# Substitutions in a nanobody against a Bacteroidota RNA-binding protein

The target, an RNA-binding protein from Bacteroidota or one domain of it: MKNTNRSFDAKSLKNILKSFVSQRSLQKGMTNVRVCNAWKDVMGENVFKYTTQIRFSRKTLFIGIKSAALGMELSYKTDIIIKKMNTHLNGDYVNKIIIR

The starting binder, a nanobody: QVKLEESGGGLVQAGGSLRLSCAASGSISSNYTMGWFRQAPGKEREFVADIFFGEGHTYYADSVKGRFTIYRDNYKNTVYLQMNSLKPEDTAVYYCNAFDFSRARGYWGQGTQVTVSS

Structure prediction before any mutation:
Amino acid sequence: MKNTNRSFDAKSLKNILKSFVSQRSLQKGMTNVRVCNAWKDVMGENVFKYTTQIRFSRKTLFIGIKSAALGMELSYKTDIIIKKMNTHLNGDYVNKIIIR
Amino acid sequence: QVKLEESGGGLVQAGGSLRLSCAASGSISSNYTMGWFRQAPGKEREFVADIFFGEGHTYYADSVKGRFTIYRDNYKNTVYLQMNSLKPEDTAVYYCNAFDFSRARGYWGQGTQVTVSS
Repeated sequence: MKNTNRSFDAKSLKNILKSFVSQRSLQKGMTNVRVCNAWKDVMGENVFKYTTQIRFSRKTLFIGIKSAALGMELSYKTDIIIKKMNTHLNGDYVNKIIIR
Repeated sequence: QVKLEESGGGLVQAGGSLRLSCAASGSISSNYTMGWFRQAPGKEREFVADIFFGEGHTYYADSVKGRFTIYRDNYKNTVYLQMNSLKPEDTAVYYCNAFDFSRARGYWGQGTQVTVSS
């Protein structure tokens, strides 16, 4: 049990740091899911069918669109889409959308 | 099938005002935007202003912010662009655009000429 206490001090700190990193990683994953669902809900099923990638990082949403014509149409509307998405998310989550 | 019809273009002196109208006819869903693009001779078509017909969210190009106002008719699928403090560089063909998110489809009008003389 003494080894557990000494190991506990060093191992406790390491385990606390691992738990903190894991919780942060889970929170990022949950935010990505919420943003991905918001994209589908705001844009509708047909735009979502053309969506090949959804990646969210540092308040920037990166969207892949398999149709160049649809991508161009959407790229002119990114700021109004941001407003609708943030209203849907009930918060100021998205600052920028990049369509590629 | 959606048809867009613009009106209200014309010739105006610099500093003057014009109001453009665009009426959408045909079957369009409740989840859509309407807005305006413009194209000057020899230039690419550029965004001017957009409105989301659901909650009325608007967005403007920086070059027109504070001078142009987009708004909608409460009773029909019609959008207006009030253009104040017009400058010669606002001279272009103005195109109405609609995008139906439920159909993932965009529609364009034929355009209306706006000419601002110095």

The site is helical. Target Lys77, Lys83 and Lys84 bring positive charge, Glu73 and Asp79 negative charge, and Met43, Val47, Leu70, Leu74 and Ile80 nonpolar surface. The binder meets it with all three CDR loops and some framework. Numbering runs sequentially along each chain, without an antibody scheme.

All structures and outcomes here are a model's predictions, plausible but untested by experiment. Each mutant is compared with the baseline, the best design so far.

## Phe53Leu

Q: Binder Phe53, in CDR2, has no lasting contact with the target. With leucine there, would predicted binding get stronger?

A: Yes, it would, and Phe53Leu enters the baseline. Leucine makes no lasting contact either, so the contacts do not explain the gain.

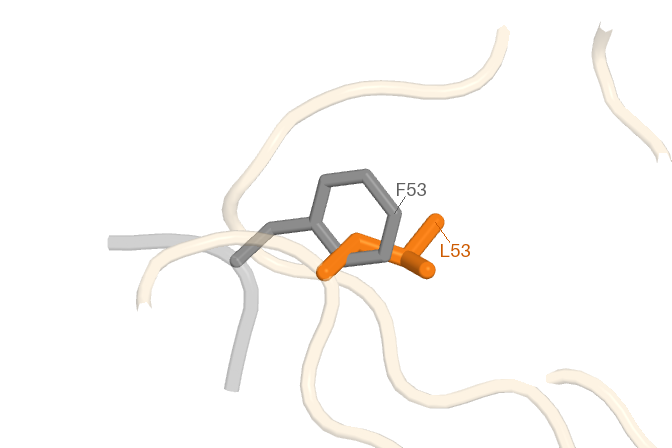
Phe53Leu, with the old side chain gray and the new one orange; target residues are blue in close-ups, but none is near enough here. Here and below, any dashes link polar atoms that lie close in one sampled model; only those that persist from model to model count as bonds in the text.

## Tyr59Phe

Q: Binder Tyr59, in CDR2, rests against target Asp79 and Ile80. What should we expect from phenylalanine?

A: Likely comparable binding, so the baseline stands. The ring keeps both contacts, suggesting that the hydroxyl adds little.

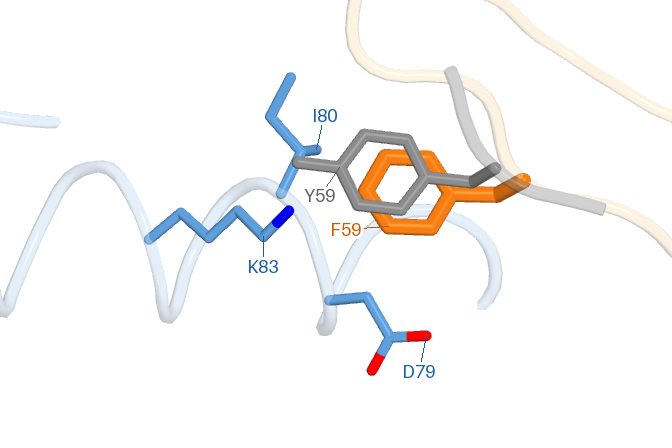
Tyr59Phe with target Asp79, Ile80 and Lys83.

## Arg103Met

Q: Binder Arg103, in CDR3, only grazes target Asn46. Is predicted binding worse or better with methionine?

A: Neither, and arginine stays. Methionine also just brushes Asn46, so the charge seems unimportant.

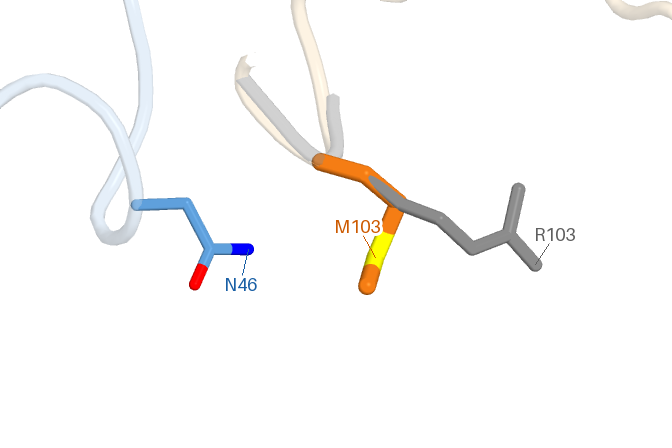
Arg103Met with target Asn46.

## Asp50Asn

Q: Binder Asp50, in CDR2, forms a salt bridge with target Lys77. Does asparagine strengthen or weaken the modelled complex?

A: It weakens it greatly, and the mutant cannot be placed reliably. Asparagine is similar in size but neutral, which points to the charge as what matters.

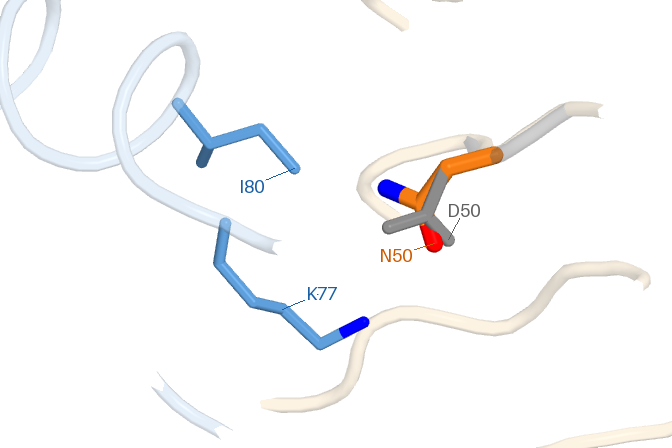
Asp50Asn laid onto the baseline pose, with target Lys77 and Ile80.

## Gly106His

Q: Binder Gly106, in CDR3, lies just within reach of target Glu73. Does histidine favour or disfavour predicted binding?

A: It strongly disfavours it, leaving no trustworthy arrangement. There may be no room for a ring, or the loop may need glycine's backbone freedom.

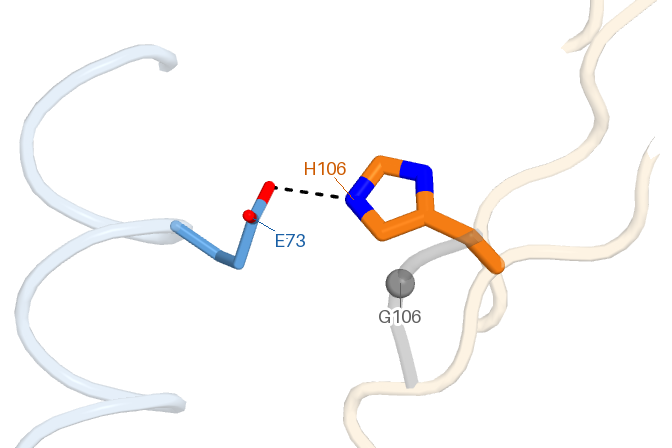
Gly106His with target Glu73.

## Tyr59Asp

Q: Binder Tyr59 touches target Asp79 and Ile80. True or false: an aspartate mutant is predicted to bind about as well as the baseline?

A: True, and the baseline stands. Aspartate loses Ile80 and sits against the like-charged Asp79. These contacts do not explain why it is tolerated.

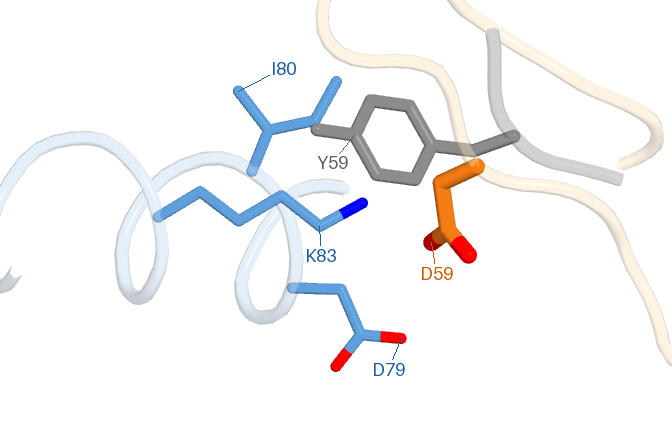
Tyr59Asp with target Asp79, Ile80 and Lys83.

## Asn31Trp

Q: Binder Asn31, in CDR1, hydrogen-bonds to target Lys84. With tryptophan there, would predicted binding get stronger?

A: No, it would weaken sharply, with no convincing pose. Tryptophan cannot accept that hydrogen bond through its side chain, and its bulk may crowd the interface.

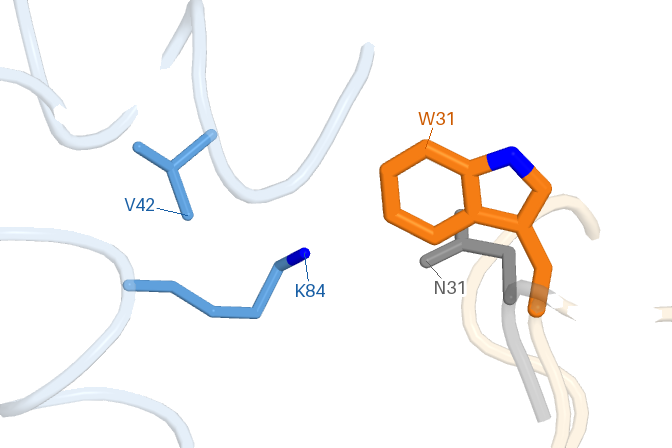
Asn31Trp with target Val42 and Lys84.

## Thr33Arg

Q: Binder Thr33, in CDR1, hydrogen-bonds to target Lys77 and lies against it and Ile80. What should we expect from arginine?

A: Likely impaired binding. The binder adopts a different pose, with arginine forming a salt bridge to target Glu73 but lying close to Lys77. Repulsion and the lost hydrogen bond probably outweigh the new bridge.

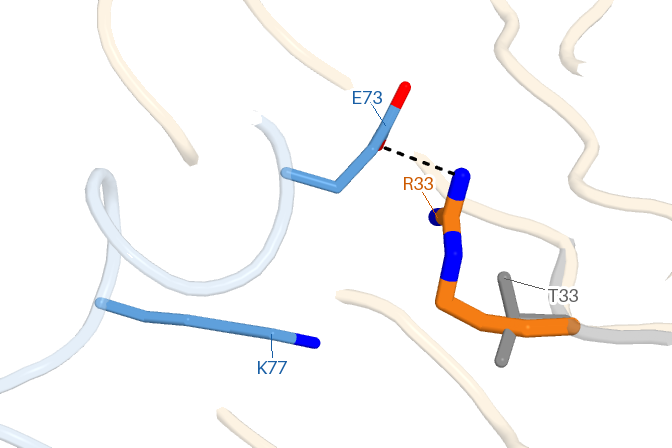
Thr33Arg with target Glu73 and Lys77, the baseline binder laid onto the mutant's pose.

## Tyr59Val

Q: Binder Tyr59 leans on target Asp79 and Ile80. Is predicted binding worse or better with valine?

A: Better, and Tyr59Val joins the baseline. Valine keeps both contacts and adds target Lys83. Elsewhere, binder His57 gains a hydrogen bond to target Thr87 and binder Trp108 meets target Tyr76, while binder Asn31 loses its bond to target Lys84. A compact, branched side chain may let the surfaces settle together differently.

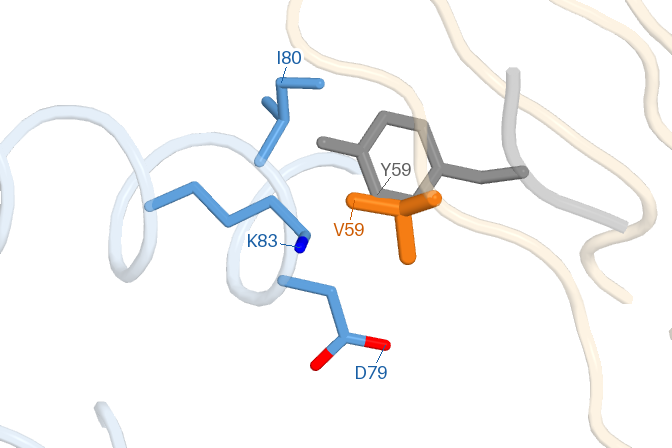
Tyr59Val with target Asp79, Ile80 and Lys83.

## Val59Met

Q: Binder Val59 contacts target Asp79, Ile80 and Lys83. Does methionine strengthen or weaken the modelled complex?

A: It weakens it. Methionine trades target Lys83 for Lys77, and binder Trp108 leaves target Tyr76. The longer chain seems to undo the fit that valine allows.

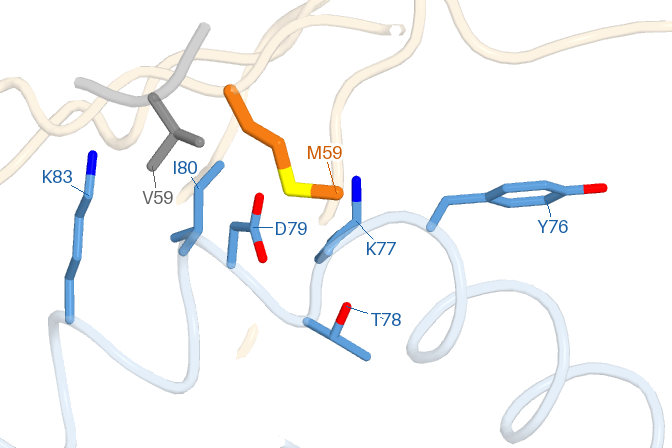
Val59Met with target Tyr76, Lys77, Asp79, Ile80 and Lys83.

## Thr33Leu

Q: Binder Thr33 hydrogen-bonds to target Lys77 and touches Ile80. Does leucine favour or disfavour predicted binding?

A: It disfavours it heavily, and no dependable pose emerges. Leucine removes the hydroxyl and adds bulk, both probably costly beside the lysine.

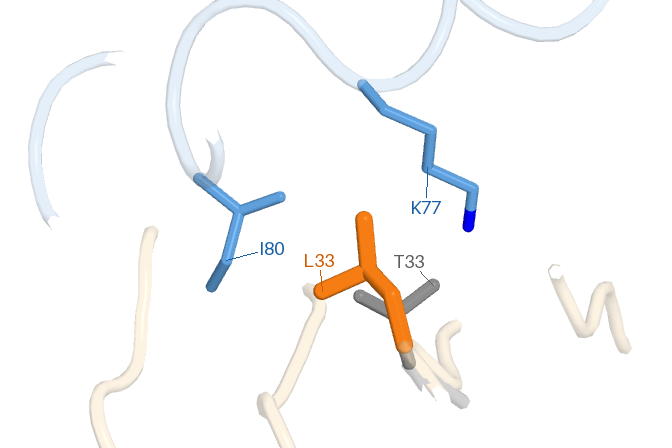
Thr33Leu laid onto the baseline pose, with target Lys77 and Ile80.

## Ala104Glu

Q: Binder Ala104, in CDR3, sits against target Asn46, Val47 and Leu70. True or false: a glutamate mutant is predicted to bind about as well as the baseline?

A: False; it is predicted to bind far worse, and its placement is uncertain. A longer, charged side chain probably fits poorly on this largely nonpolar patch.

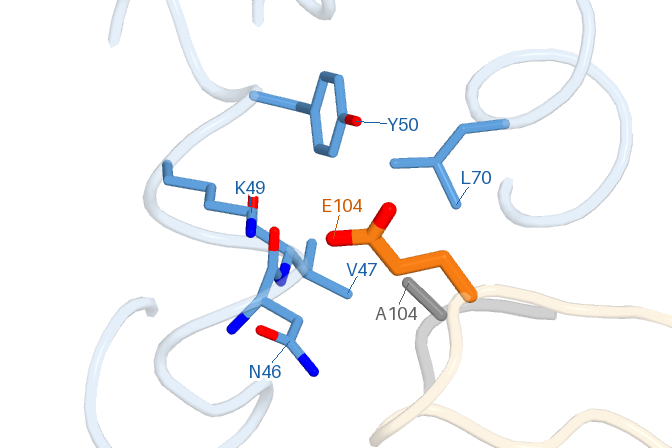
Ala104Glu with target Asn46, Val47, Lys49, Tyr50 and Leu70.

## Thr33Lys

Q: Binder Thr33 contacts target Ile80 and hydrogen-bonds to Lys77. With lysine there, would predicted binding get stronger?

A: No, it would become much weaker, with no reliable pose. Extra length and a positive charge beside target Lys77 are plausible causes.

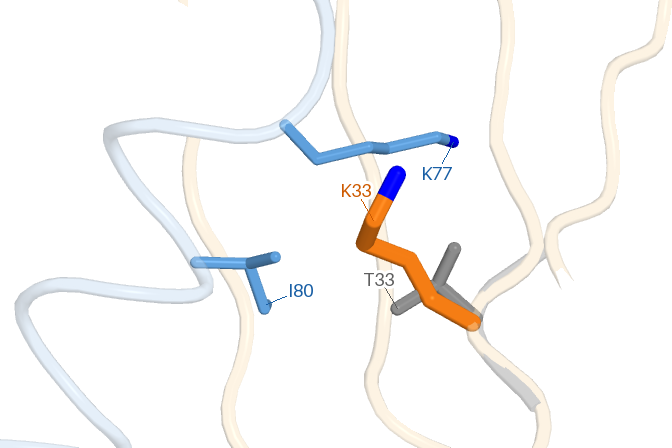
Thr33Lys laid onto the baseline pose, with target Lys77 and Ile80.

## Thr33Val

Q: Binder Thr33 offers target Lys77 a hydroxyl and rests on Ile80. What should we expect from valine, which has a methyl instead?

A: Likely impaired binding. Valine touches both residues but makes no hydrogen bond. Since the shape hardly changes, the hydroxyl itself appears to matter.

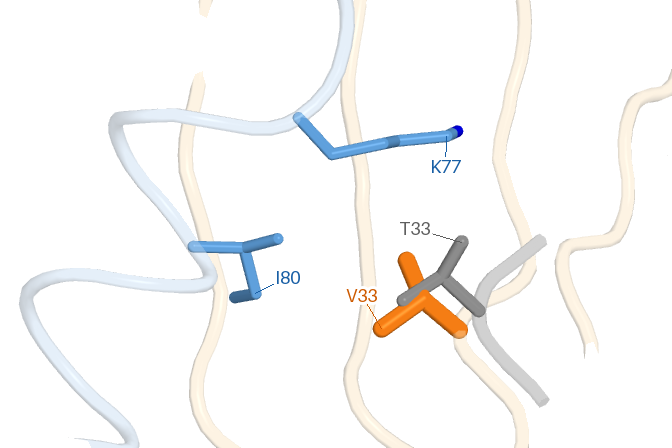
Thr33Val with target Lys77 and Ile80.

## Phe52Asp

Q: Binder Phe52, in CDR2, lies against target Ile80 and Lys84. Is predicted binding worse or better with aspartate?

A: Better, and Phe52Asp joins the baseline. Aspartate keeps both contacts and adds a salt bridge to Lys84, probably the main benefit. Binder Asp50 also gains contact with target Ile80, and binder Phe99 with target Val47.

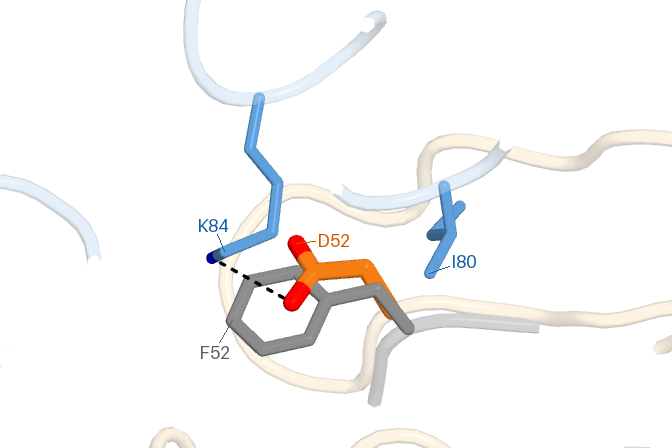
Phe52Asp with target Ile80 and Lys84.

## Asp50Tyr

Q: Binder Asp50 pairs its charge with target Lys77 and now touches Ile80. Does tyrosine strengthen or weaken the modelled complex?

A: It weakens it greatly. Tyrosine touches and hydrogen-bonds to Lys77, but binder Thr33 loses its own bond there. Binder His57 and Phe99 lose packing against target Thr87 and Val47, respectively. As with asparagine, a neutral side chain seems unable to replace the charge.

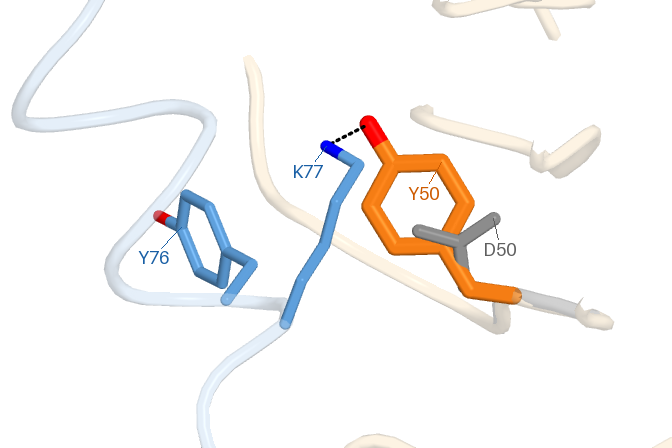
Asp50Tyr with target Tyr76 and Lys77, the baseline binder laid onto the mutant's pose.

## Thr33His

Q: Binder Thr33 hydrogen-bonds to target Lys77 while touching Ile80. Does histidine favour or disfavour predicted binding?

A: It strongly disfavours it. Histidine touches and hydrogen-bonds to target Lys84 instead. Binder Asp50 loses its salt bridge, and binder Asp52 its packing against target Ile80 and Lys84. Binder framework residues Arg45 and Phe47 pick up target Tyr76 and Ile80, respectively, apparently too little to compensate.

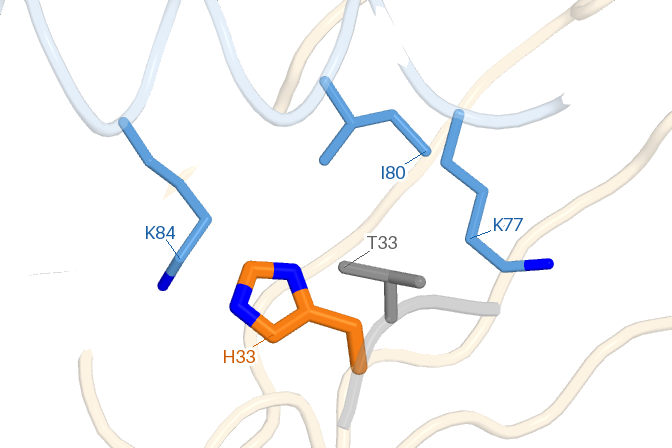
Thr33His with target Lys77, Ile80 and Lys84.

## Arg103Ala

Q: Binder Arg103 skims target Asn46. True or false: an alanine mutant is predicted to bind about as well as the baseline?

A: True, so arginine stays. Alanine makes the same marginal contact, again suggesting that this side chain contributes little.

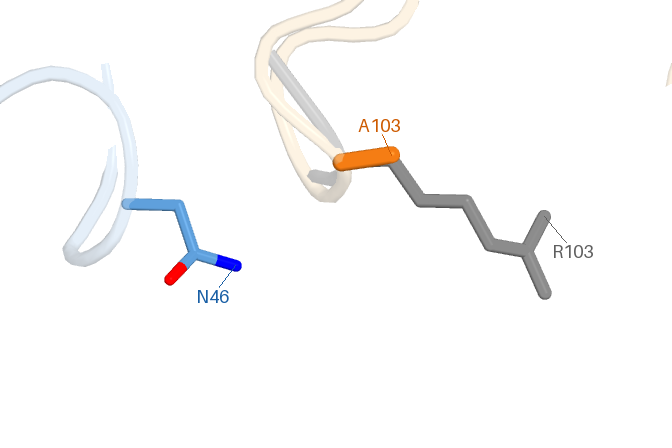
Arg103Ala with target Asn46.

## Ala104Trp

Q: Binder Ala104 contacts target Asn46, Val47 and Leu70. With tryptophan there, would predicted binding get stronger?

A: No, it would weaken greatly. Tryptophan keeps those contacts, reaches target Met43 and Leu74, and hydrogen-bonds to the Met43 backbone. However, binder Phe99 loses target Val47 and Leu70. The large ring seems to win its contacts by displacing a neighbour.

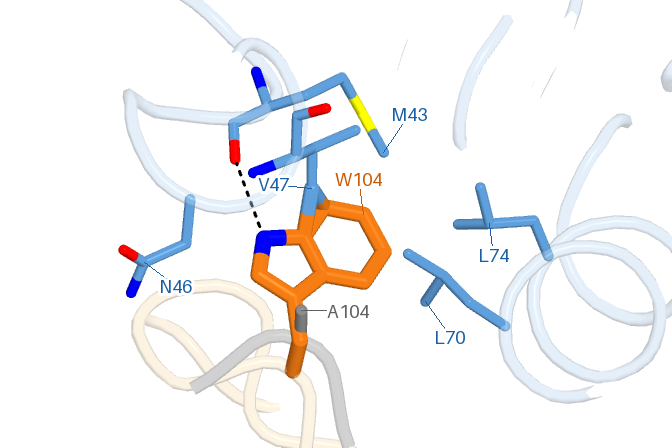
Ala104Trp with target Met43, Asn46, Val47, Leu70 and Leu74.

## The final design

The best design is Phe52Asp + Phe53Leu + Tyr59Val, predicted to bind far better than the start, with a confidently modelled interface.

Its sequence: QVKLEESGGGLVQAGGSLRLSCAASGSISSNYTMGWFRQAPGKEREFVADIDLGEGHTVYADSVKGRFTIYRDNYKNTVYLQMNSLKPEDTAVYYCNAFDFSRARGYWGQGTQVTVSS

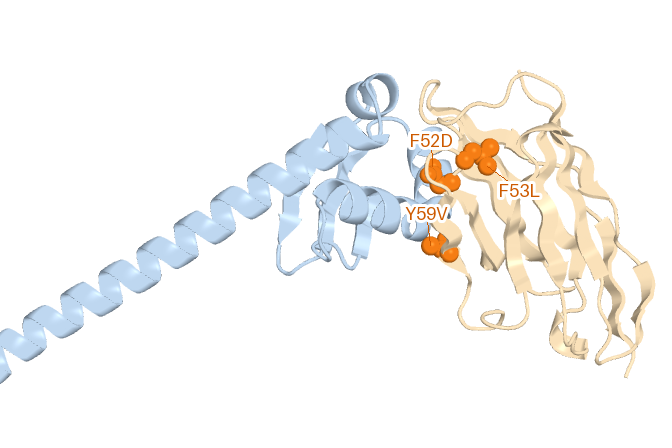
The final complex, with the target pale blue, the binder pale orange and the substituted side chains as orange spheres.

## What this target wants

The predictions favour acidic partners for two target lysines: binder Asp50 for Lys77 and Asp52 for Lys84. Binder Thr33 and Asn97 also hydrogen-bond to Lys77, and the small, hydroxyl-bearing threonine outperforms every replacement tried.

They also favour compact nonpolar side chains at binder positions 59 and 104: valine against target Ile80 and its neighbours, and alanine against target Val47 and Leu70. Leucine is preferred to phenylalanine at 53 for unclear reasons, while 103 tolerates both substitutions tried.

Binder Phe99 and Phe101 cover nonpolar target surface, and Phe37 and Trp108 meet target Tyr76. Binder His57 and the backbones of Thr58 and Ser102 add hydrogen bonds. No mutant probes these positions, so their importance is inferred from contacts alone.

The predictions argue against neutralising binder position 50, placing bulk or positive charge at 33, lengthening Val59 to methionine, or putting large side chains at 31, 104 or 106. Judge each new contact by what it costs the existing ones.